Candidate Substitutions in an Antibody Fv Against a Prevotella Killer Protein

The target is the Maintenance system killer protein from Prevotella, possibly one domain of it.

Target sequence, whose residues are written without a prefix: MKQQVKSAIHLKDVQLFLDECQRKRERVWITALTSKGEIHQYDGWLVQSSHWRAGTHDFLNPVSRQIRKVRDVLIFSINGHPVYI

Starting antibody Fv, with heavy-chain residues marked H:, light-chain residues marked L:, and each chain numbered sequentially: VH: EVQLQESGPSLVKPSQTLSLTCSVTGDSNPLWRWSWIRKFPGNKLEYMGYIISEENTYYHPSLKSRISITRDTSKNQYYLQLNSVTTEDTATYYCARYTGYYWGQGTSVTVSS VL: DIVLTQSPATLSVTPGDSVSLSCRASQSVSDFLHWYQQKSHESPRLLIKYASELASGIPSRFSGSGSGTDFTLSINSVETEDFGMYFCQQDKKEPYTFGGGTKLEIK

Predicted starting complex, target first:
Amino acid sequence: MKQQVKSAIHLKDVQLFLDECQRKRERVWITALTSKGEIHQYDGWLVQSSHWRAGTHDFLNPVSRQIRKVRDVLIFSINGHPVYI
Amino acid sequence: EVQLQESGPSLVKPSQTLSLTCSVTGDSNPLWRWSWIRKFPGNKLEYMGYIISEENTYYHPSLKSRISITRDTSKNQYYLQLNSVTTEDTATYYCARYTGYYWGQGTSVTVSS
Amino acid sequence: DIVLTQSPATLSVTPGDSVSLSCRASQSVSDFLHWYQQKSHESPRLLIKYASELASGIPSRFSGSGSGTDFTLSINSVETEDFGMYFCQQDKKEPYTFGGGTKLEIK
Repeated sequence: MKQQVKSAIHLKDVQLFLDECQRKRERVWITALTSKGEIHQYDGWLVQSSHWRAGTHDFLNPVSRQIRKVRDVLIFSINGHPVYI
Repeated sequence: EVQLQESGPSLVKPSQTLSLTCSVTGDSNPLWRWSWIRKFPGNKLEYMGYIISEENTYYHPSLKSRISITRDTSKNQYYLQLNSVTTEDTATYYCARYTGYYWGQGTSVTVSS
Repeated sequence: DIVLTQSPATLSVTPGDSVSLSCRASQSVSDFLHWYQQKSHESPRLLIKYASELASGIPSRFSGSGSGTDFTLSINSVETEDFGMYFCQQDKKEPYTFGGGTKLEIK
């Protein structure tokens, strides 16, 4: 697989993008840490809901219908771009 | 307002490579998924593929080994390359931002000797 | 591949009529079914997303219904600007596919 240099995306822009993806029901590709410190990949998931005061988003797997809450600050990759704070 | 504009040749000879550019203005966010769709004579639409990032592309199986979708985010441009064209590739080609809220105007391509 | 079959192929109406357009999928697409309008020499325009959600800027005379395999686009009181082609599209499963279209034309 070719390695590509990609610009990092500021977390605030990630949050705005996720909110727009919720409205448009666009799928996203996210890598995040769980509260247990494990790396989880959310490949092609929908954004179910936004919780701005909590700093979280709920993601929906459109195939299994599984829902996962993710803390925004623990997202470190979106659509192939690293995230910075 | 987001605007998309396709550009490229309107006539390509069989066996040549068709190369199209989608130029995007009004939004430079690289996170969106960008698609190429074509409309054949007779109003048949085909979803050709999309790009999320350089490592994450999707291509229609019928186009598999001869299609390439790429991007240059510094120019806010998205590219379609279709190798070894035949007259059956004659169509109007569109770029679009998924989920289909924004489409280019379309560019008509004829493959003919 | 998921085949989308649209019917009728052509629908001739007088402005003011109410109409329904059908899209049938060869296997379930849940609500991952979208409707587009395309007038002559124009790009497709998103009307309905996810079977029943009206897209931004689309008049309320358009509505969508259905789930699984059977979907309907309804136009209440057709206006002259509504004539053109209508396509359904699924994005449940790749390859994403379009229906063959329904032409809405003036009687």

Nothing here was tested at the bench: the structures are computed, and every statement about binding is a model's prediction.

The first candidate carries the substitution I to V at position H:52, in CDR-H2. In the starting design this isoleucine lies against W29 and N79 of the target. According to the prediction, I to V at H:52 makes the binder better at holding the target, and the substitution is kept. The valine rests on the same two residues, and nearby H:N56 now also reaches W29. A likely reason is that the slightly smaller greasy side chain fits this spot with less crowding.

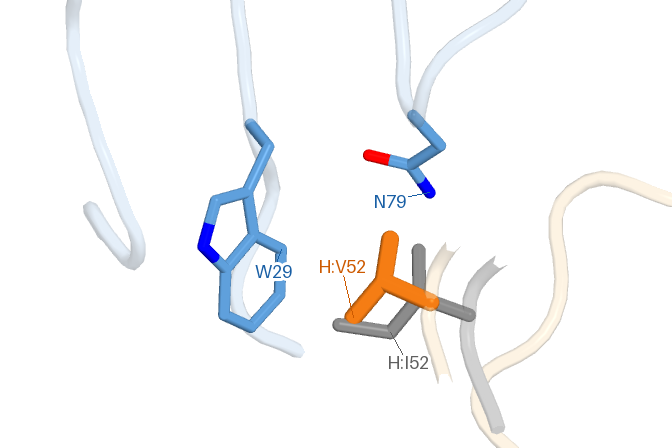
Close-up of I to V at position H:52, with the old side chain gray, the new one orange, and target residues W29 and N79 blue. Throughout, dashed lines are the polar contacts of just the one model drawn; some don't hold up in repeat predictions, and the text doesn't count them.

The next candidate combines L to R at position H:31, in CDR-H1, with T to P at position H:99, in CDR-H3. H:L31 nestles among I9, F17, I78 and H81 and forms a backbone hydrogen bond to N79, while H:T99 only grazes E26. It is this pair that is being evaluated, and the resulting binder is predicted to be a looser binder of the target than the running best, which stays as it was. H:R31 keeps the backbone bond but loses I78, H:P99 still only grazes E26, and H:R71 gives up its hydrogen bond to H81. Placing a positive charge among greasy residues is probably costly, though the pair leaves the share of each substitution open.

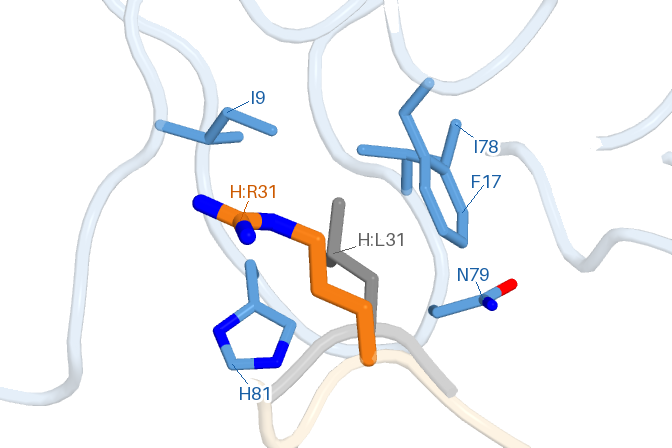
Close-up of L to R at position H:31, with target residues I9, F17, I78, N79 and H81.

Two light-chain substitutions come together in the following candidate: S to D at position L:30, in CDR-L1, and K to L at position L:92, in CDR-L3. L:S30 has slight contact with R65, and L:K92 has slight contact with R27, P62 and V63. It is through these two substitutions that the binder is modified, and its predicted affinity for the target rises. Both are carried forward. L:D30 forms a salt bridge with R65, and L:L92 settles against P62 while its backbone hydrogen-bonds to R27. The likely gain is an acid facing an arginine and a greasy side chain replacing a lysine near one, but the two effects are not separated.

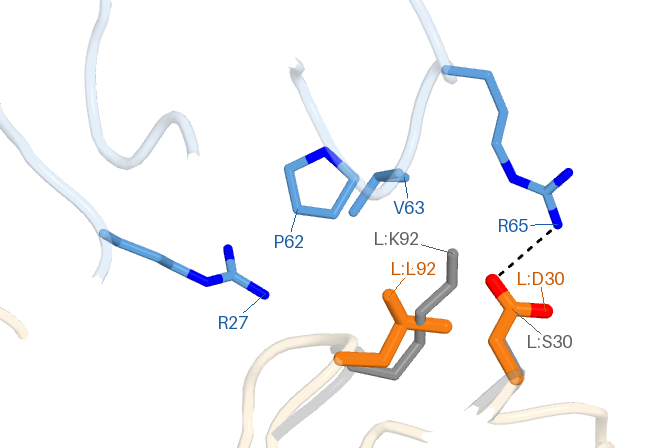
Close-up of S to D at position L:30 and K to L at position L:92, with target residues R27, P62, V63 and R65.

In the next candidate, P becomes G at position H:30, in CDR-H1, and D returns to S at position L:30. H:P30 rests on H81, and L:D30 holds its salt bridge with R65. With P to G at H:30 and D to S at L:30, the predicted affinity of the binder for the target falls, and neither is kept. H:G30 makes a backbone hydrogen bond to H81, and H:T99 now lies against E26, but L:S30 has no lasting contact with the target. Loss of the charge pairing with R65 may contribute, as may the loss of the proline ring.

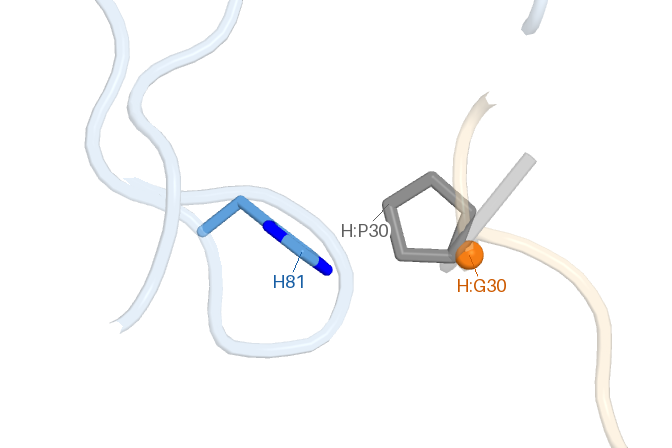
Close-up of P to G at position H:30, with target residue H81.

The same light-chain positions are then changed together, D to P at position L:30 and L to R at position L:92. Before the change, L:D30 bridges to R65, and L:L92 touches P62 and bonds through its backbone to R27. According to the prediction, this pair makes the binder worse at holding the target, so the running best stands. L:P30 has no lasting contact, and L:R92 hydrogen-bonds to the backbone of V63 instead of resting on P62. Proline cannot replace the lost negative charge, and arginine brings a positive charge to a neighborhood that already holds target R27, so both changes plausibly hurt.

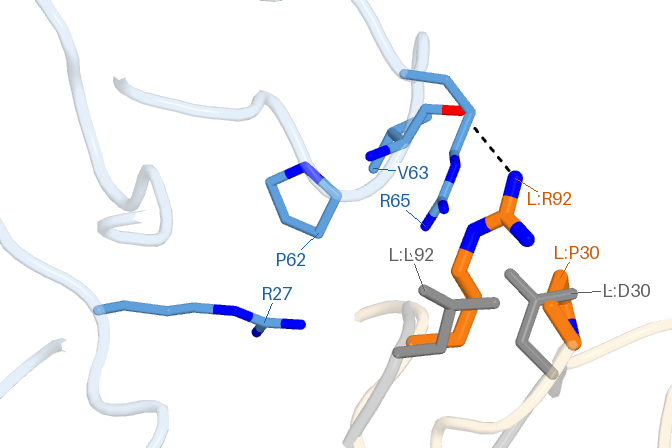
Close-up of D to P at position L:30 and L to R at position L:92, with target residues R27, P62, V63 and R65.

The next candidate changes L to I at position H:31 alone. In the running best, H:L31 touches I9, F17 and H81, and its backbone hydrogen-bonds to N79. It is L to I at H:31 that is being evaluated, and the resulting binder is predicted to be about as tight a binder of the target as the running best, which is retained. H:I31 keeps F17, H81 and the backbone bond, loses I9 and touches N79, while H:Y98 comes to rest on E26. Leucine and isoleucine are alike in size and greasiness, which probably explains the small effect.

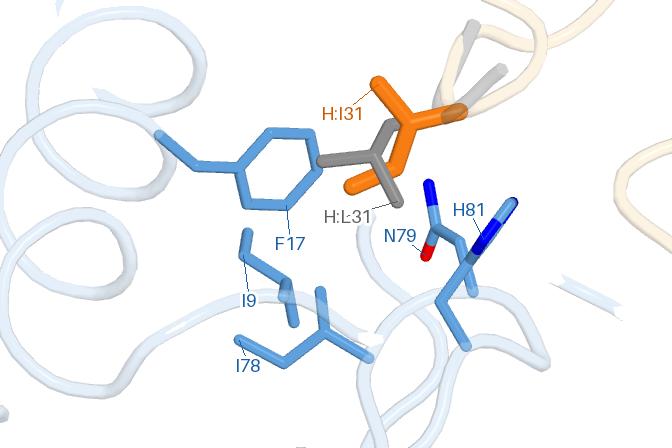
Close-up of L to I at position H:31, with target residues I9, F17, I78, N79 and H81.

Another candidate joins N to I at position H:29, in CDR-H1, with A to T at position L:51, in CDR-L2. H:N29 makes slight contact with F17, and L:A51 has no lasting contact. It is through these substitutions that the binder is modified, and its predicted affinity for the target rises. Both join the running best. Neither new side chain holds on to the target. Elsewhere, H:Y98 now lies against E26, H:R97 moves away from the like-charged K24, and H:P30 no longer rests on H81. The contacts do not explain the gain directly, nor show which substitution matters.

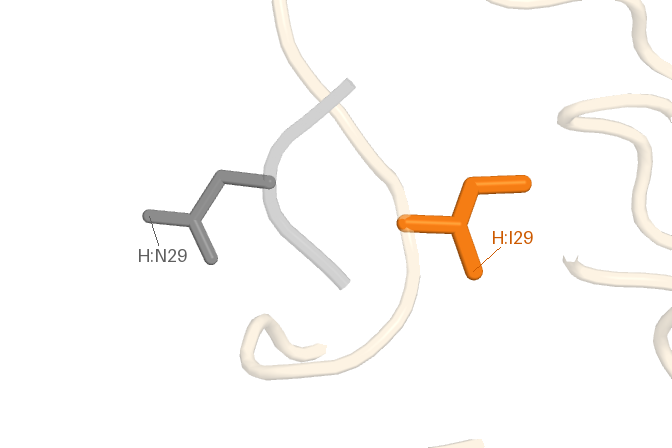
Close-up of N to I at position H:29, with the old binder laid onto the new pose and no target residue near enough to be drawn.

Next comes E to I at position H:54, in CDR-H2, where the glutamate forms a salt bridge with K6. With E to I at H:54, the predicted affinity of the binder for the target falls, and the glutamate stays. H:I54 only grazes K6, H:T73 loses its hydrogen bond to Q4, and H:R97 sits near K24 again. The simplest inference is that a greasy side chain cannot replace a negative charge opposite a lysine.

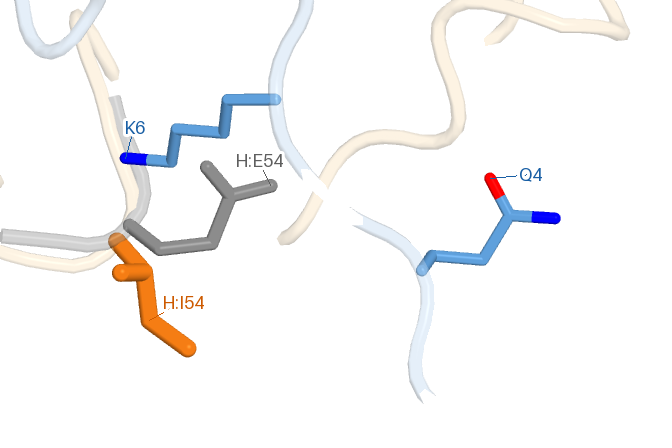
Close-up of E to I at position H:54, with target residues Q4 and K6.

The following candidate pairs P to S at position H:30 with D to Y at position L:31, in CDR-L1. H:P30 now makes a backbone hydrogen bond to H81, and L:D31 forms a salt bridge with R25. According to the prediction, the pair makes the binder worse at holding the target, and the running best is unchanged. H:S30 keeps its backbone bond. L:Y31 has only slight contact with R25 and L46, although L:E53 now bridges to R25. Losing the acid at L:31 may matter, but the pair does not isolate it.

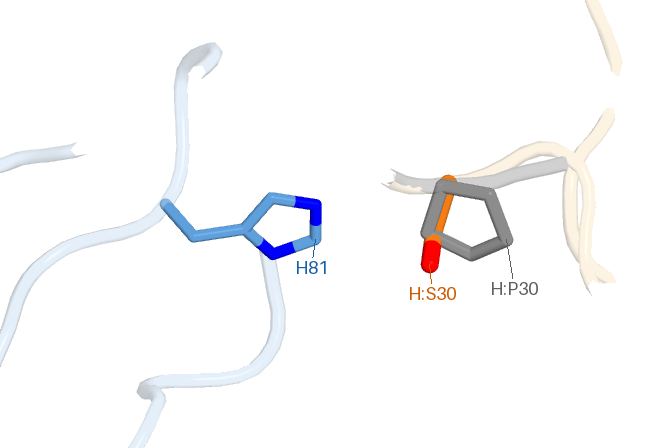
Close-up of P to S at position H:30, with target residue H81.

The next substitution is Y to S at position H:101, in CDR-H3, where the tyrosine makes slight contact with K24. It is Y to S at H:101 that is being evaluated, and the resulting binder is predicted to be a looser binder of the target than the running best, so the tyrosine remains. H:S101 has no lasting contact. H:Y98 leaves E26, H:L31 leaves H81, H:T73 loses Q4, and H:R97 nears K24, while H:P30 gains H81 and L:K93 gains V63. The loss of a large aromatic side chain may unsettle its surroundings, since its own contact was small.

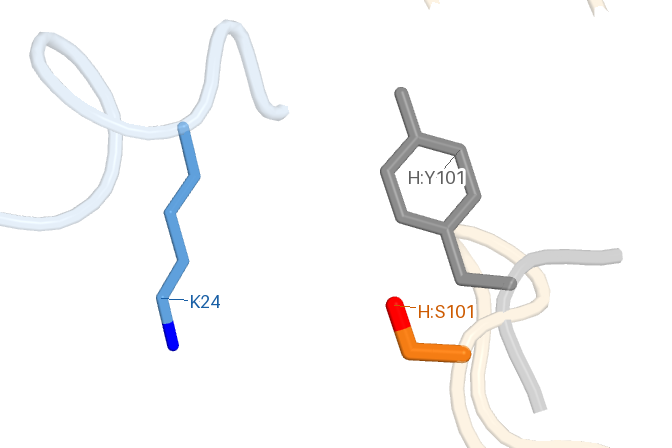
Close-up of Y to S at position H:101, with target residue K24.

Two light-chain positions change in the next candidate: F to Y at position L:32, in CDR-L1, and L to W at position L:92. L:F32 lies against L46 and P62, and L:L92 shares P62 while its backbone bonds to R27. It is through this pair that the binder is modified, and its predicted affinity for the target falls steeply. Neither is adopted. L:Y32 turns to R25, L:W92 keeps only its backbone bond, and H:T73 loses Q4. Both side chains leave P62, so lost greasy contact is a plausible cause, though the two are not separated.

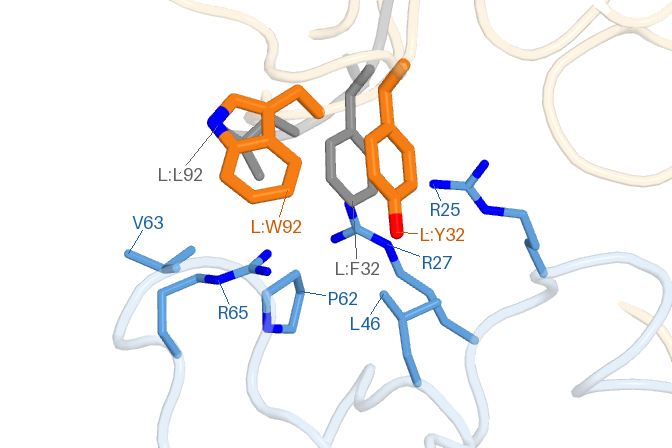
Close-up of F to Y at position L:32 and L to W at position L:92, with target residues R25, R27, L46, P62, V63 and R65.

Position H:52 is then revisited with V to F. The valine lies against W29 and N79. With V to F at H:52, the predicted affinity of the binder for the target falls a long way, and valine is retained. The phenylalanine still touches W29 and N79, but H:Y50 loses W29, H:W32 loses K24, H:R33 moves away from R27, and H:R97 nears K24. The larger ring probably crowds the site and disturbs its neighbors.

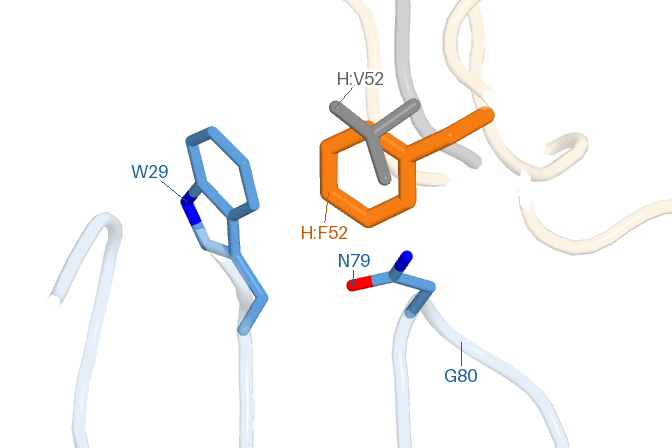
Close-up of V to F at position H:52, with target residues W29, N79 and G80.

Next to it, S to Y at position H:53, also in CDR-H2, is tried alone. The serine has slight contact with N79 and G80. According to the prediction, S to Y at H:53 makes the binder worse at holding the target, and serine stays. The tyrosine lies against K6, N79 and G80, yet H:W32 loses K24 and H:R97 nears it. Its added bulk may cost more than its new contacts return.

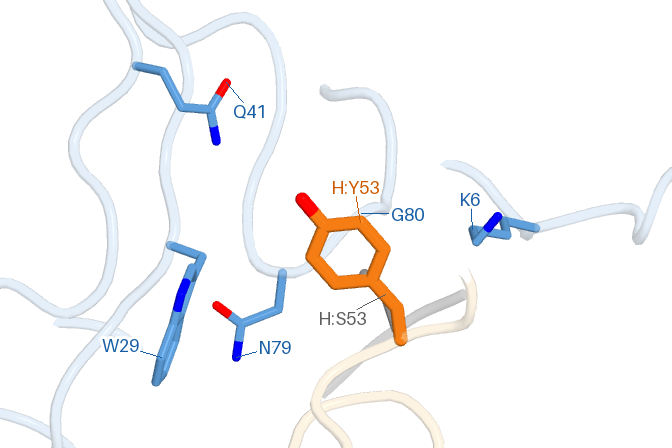
Close-up of S to Y at position H:53, with target residues K6, W29, Q41, N79 and G80.

The next candidate places P instead of E at position H:54, where the glutamate bridges to K6. It is E to P at H:54 that is being evaluated, and the resulting binder is predicted to be a looser binder of the target than the running best, which stands. H:P54 has no lasting contact, neighboring H:E55 loses its own salt bridge with K6, and H:T73 loses Q4. Proline is uncharged, so the loss of negative charge near K6 is again the likely reason.

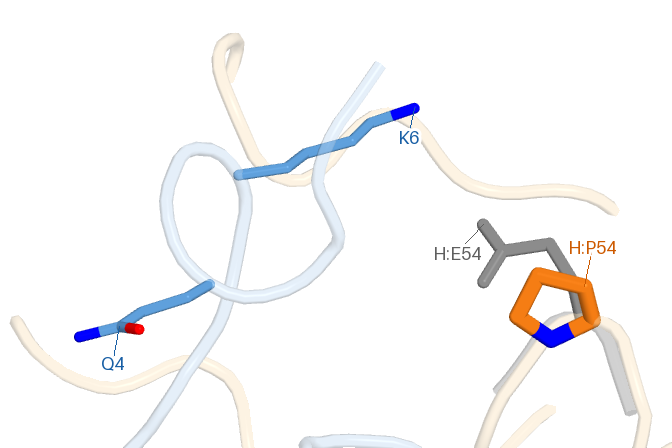
Close-up of E to P at position H:54, with target residues Q4 and K6.

The following candidate combines L to V at position H:31 with L to T at position L:92. H:L31 touches I9, F17 and H81 and bonds through its backbone to N79, while L:L92 rests on P62 and bonds through its backbone to R27. It is through this pair that the binder is modified, and its predicted affinity for the target falls sharply. Both are dropped. The backbone bonds survive, but H:V31 loses I9 and L:T92 loses P62. H:Y101 gains K24, while H:W32 loses it, L:D30 loses R65, and H:T73 loses Q4. Smaller side chains probably give up greasy contact, but neither can be blamed alone.

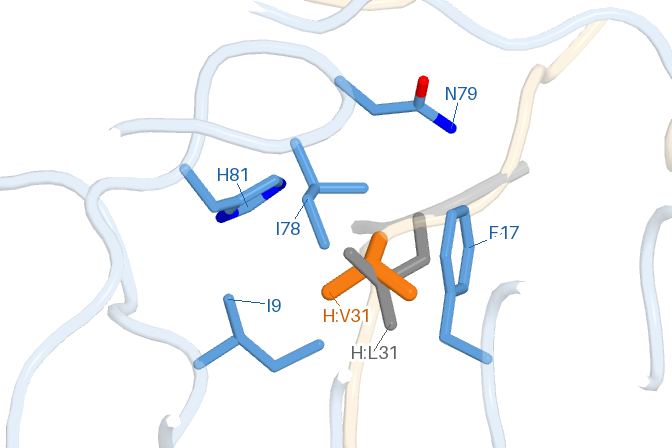
Close-up of L to V at position H:31, with target residues I9, F17, I78, N79 and H81.

In the next candidate, E becomes Y at position H:54 and Y becomes W at position L:96, in CDR-L3. H:E54 bridges to K6, and L:Y96 has slight contact with R27. With these two substitutions, the predicted affinity of the binder for the target falls greatly, and neither is kept. H:Y54 has no lasting contact, and L:W96 touches R27 as slightly as before. H:P30 gains H81, but H:W32 loses E20 and K24, and H:R33 loses its salt bridge with E26. Missing charge opposite K6 probably contributes; the part played by L:W96 is unclear.

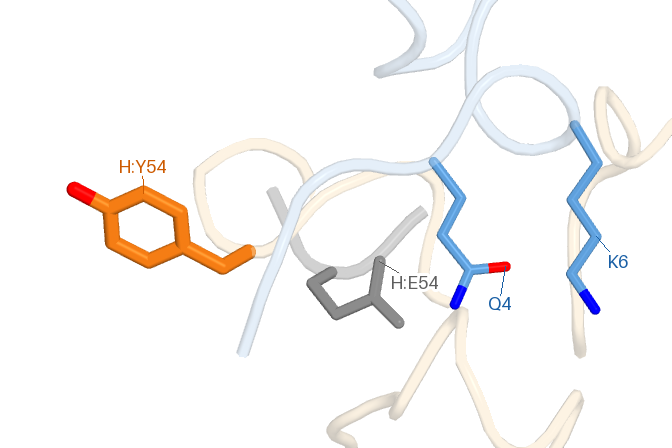
Close-up of E to Y at position H:54, with target residues Q4 and K6.

Another pair is D to N at position L:30 and Y to G at position L:96. L:D30 bridges to R65, and L:Y96 has slight contact with R27. According to the prediction, the pair makes the binder much worse at holding the target, and the running best remains. L:N30 still hydrogen-bonds to R65 but lacks the negative charge, L:G96 has no lasting contact, and H:R97 nears K24. The lost charge and the lost aromatic ring may both contribute, in unknown shares.

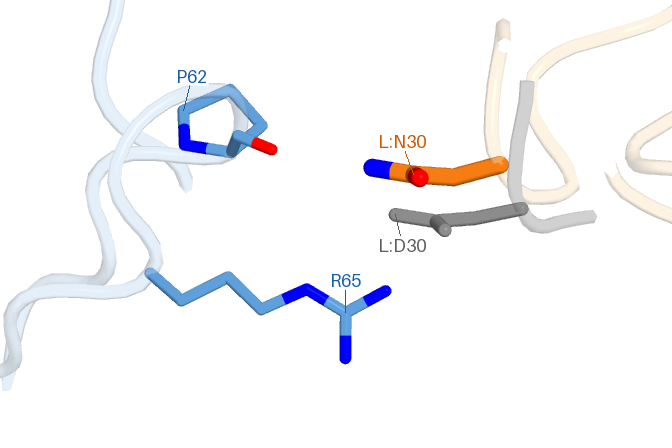
Close-up of D to N at position L:30, with target residues P62 and R65.

The overall best is therefore the candidate that added I at H:29 and T at L:51 to the earlier V at H:52, D at L:30 and L at L:92. It is predicted to bind far better than the starting design.

Sequence of the best design: VH: EVQLQESGPSLVKPSQTLSLTCSVTGDSIPLWRWSWIRKFPGNKLEYMGYIVSEENTYYHPSLKSRISITRDTSKNQYYLQLNSVTTEDTATYYCARYTGYYWGQGTSVTVSS VL: DIVLTQSPATLSVTPGDSVSLSCRASQSVDDFLHWYQQKSHESPRLLIKYTSELASGIPSRFSGSGSGTDFTLSINSVETEDFGMYFCQQDLKEPYTFGGGTKLEIK

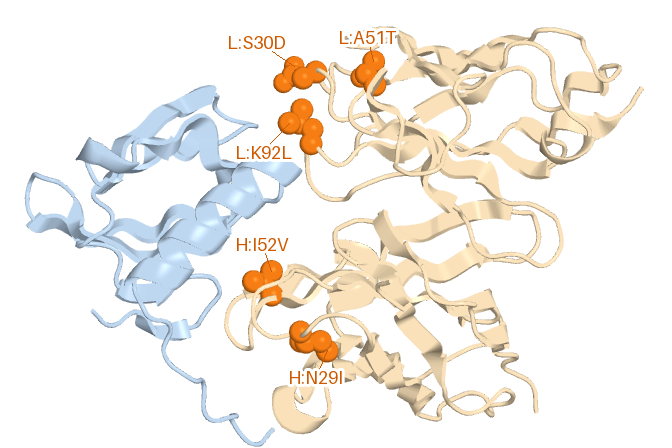
The whole final complex, with the target pale blue, the binder pale orange, and the side chains that differ from the start as orange spheres.

The predictions favor a binder that matches this target's positive charges with acids and its greasy patches with side chains of the right size. On the heavy chain, H:54 wants glutamate facing K6: isoleucine and proline each weaken the prediction alone, and tyrosine does so within a pair. H:52 wants a compact branched side chain beside W29, with valine favored over isoleucine and phenylalanine strongly disfavored. H:31 suits leucine or isoleucine near F17 and H81; arginine and valine appear only in weaker pairs. H:53 favors small serine over tyrosine, and H:101 favors tyrosine over serine.

On the light chain, aspartate at L:30 suits R65, and leucine at L:92 suits P62. Every departure from either is predicted to be worse, but always alongside another substitution, so these lessons are less certain. The same caution applies to keeping aspartate at L:31 near R25, phenylalanine at L:32 near L46 and P62, tyrosine at L:96, and proline at H:30. H:R33, which pairs with E26, is never varied. What the predictions advise against is removing acids that face K6, adding bulk at H:52 or H:53, and assuming that more contact means tighter binding. The gain from H:29 and L:51 is a reminder that contacts alone do not account for everything.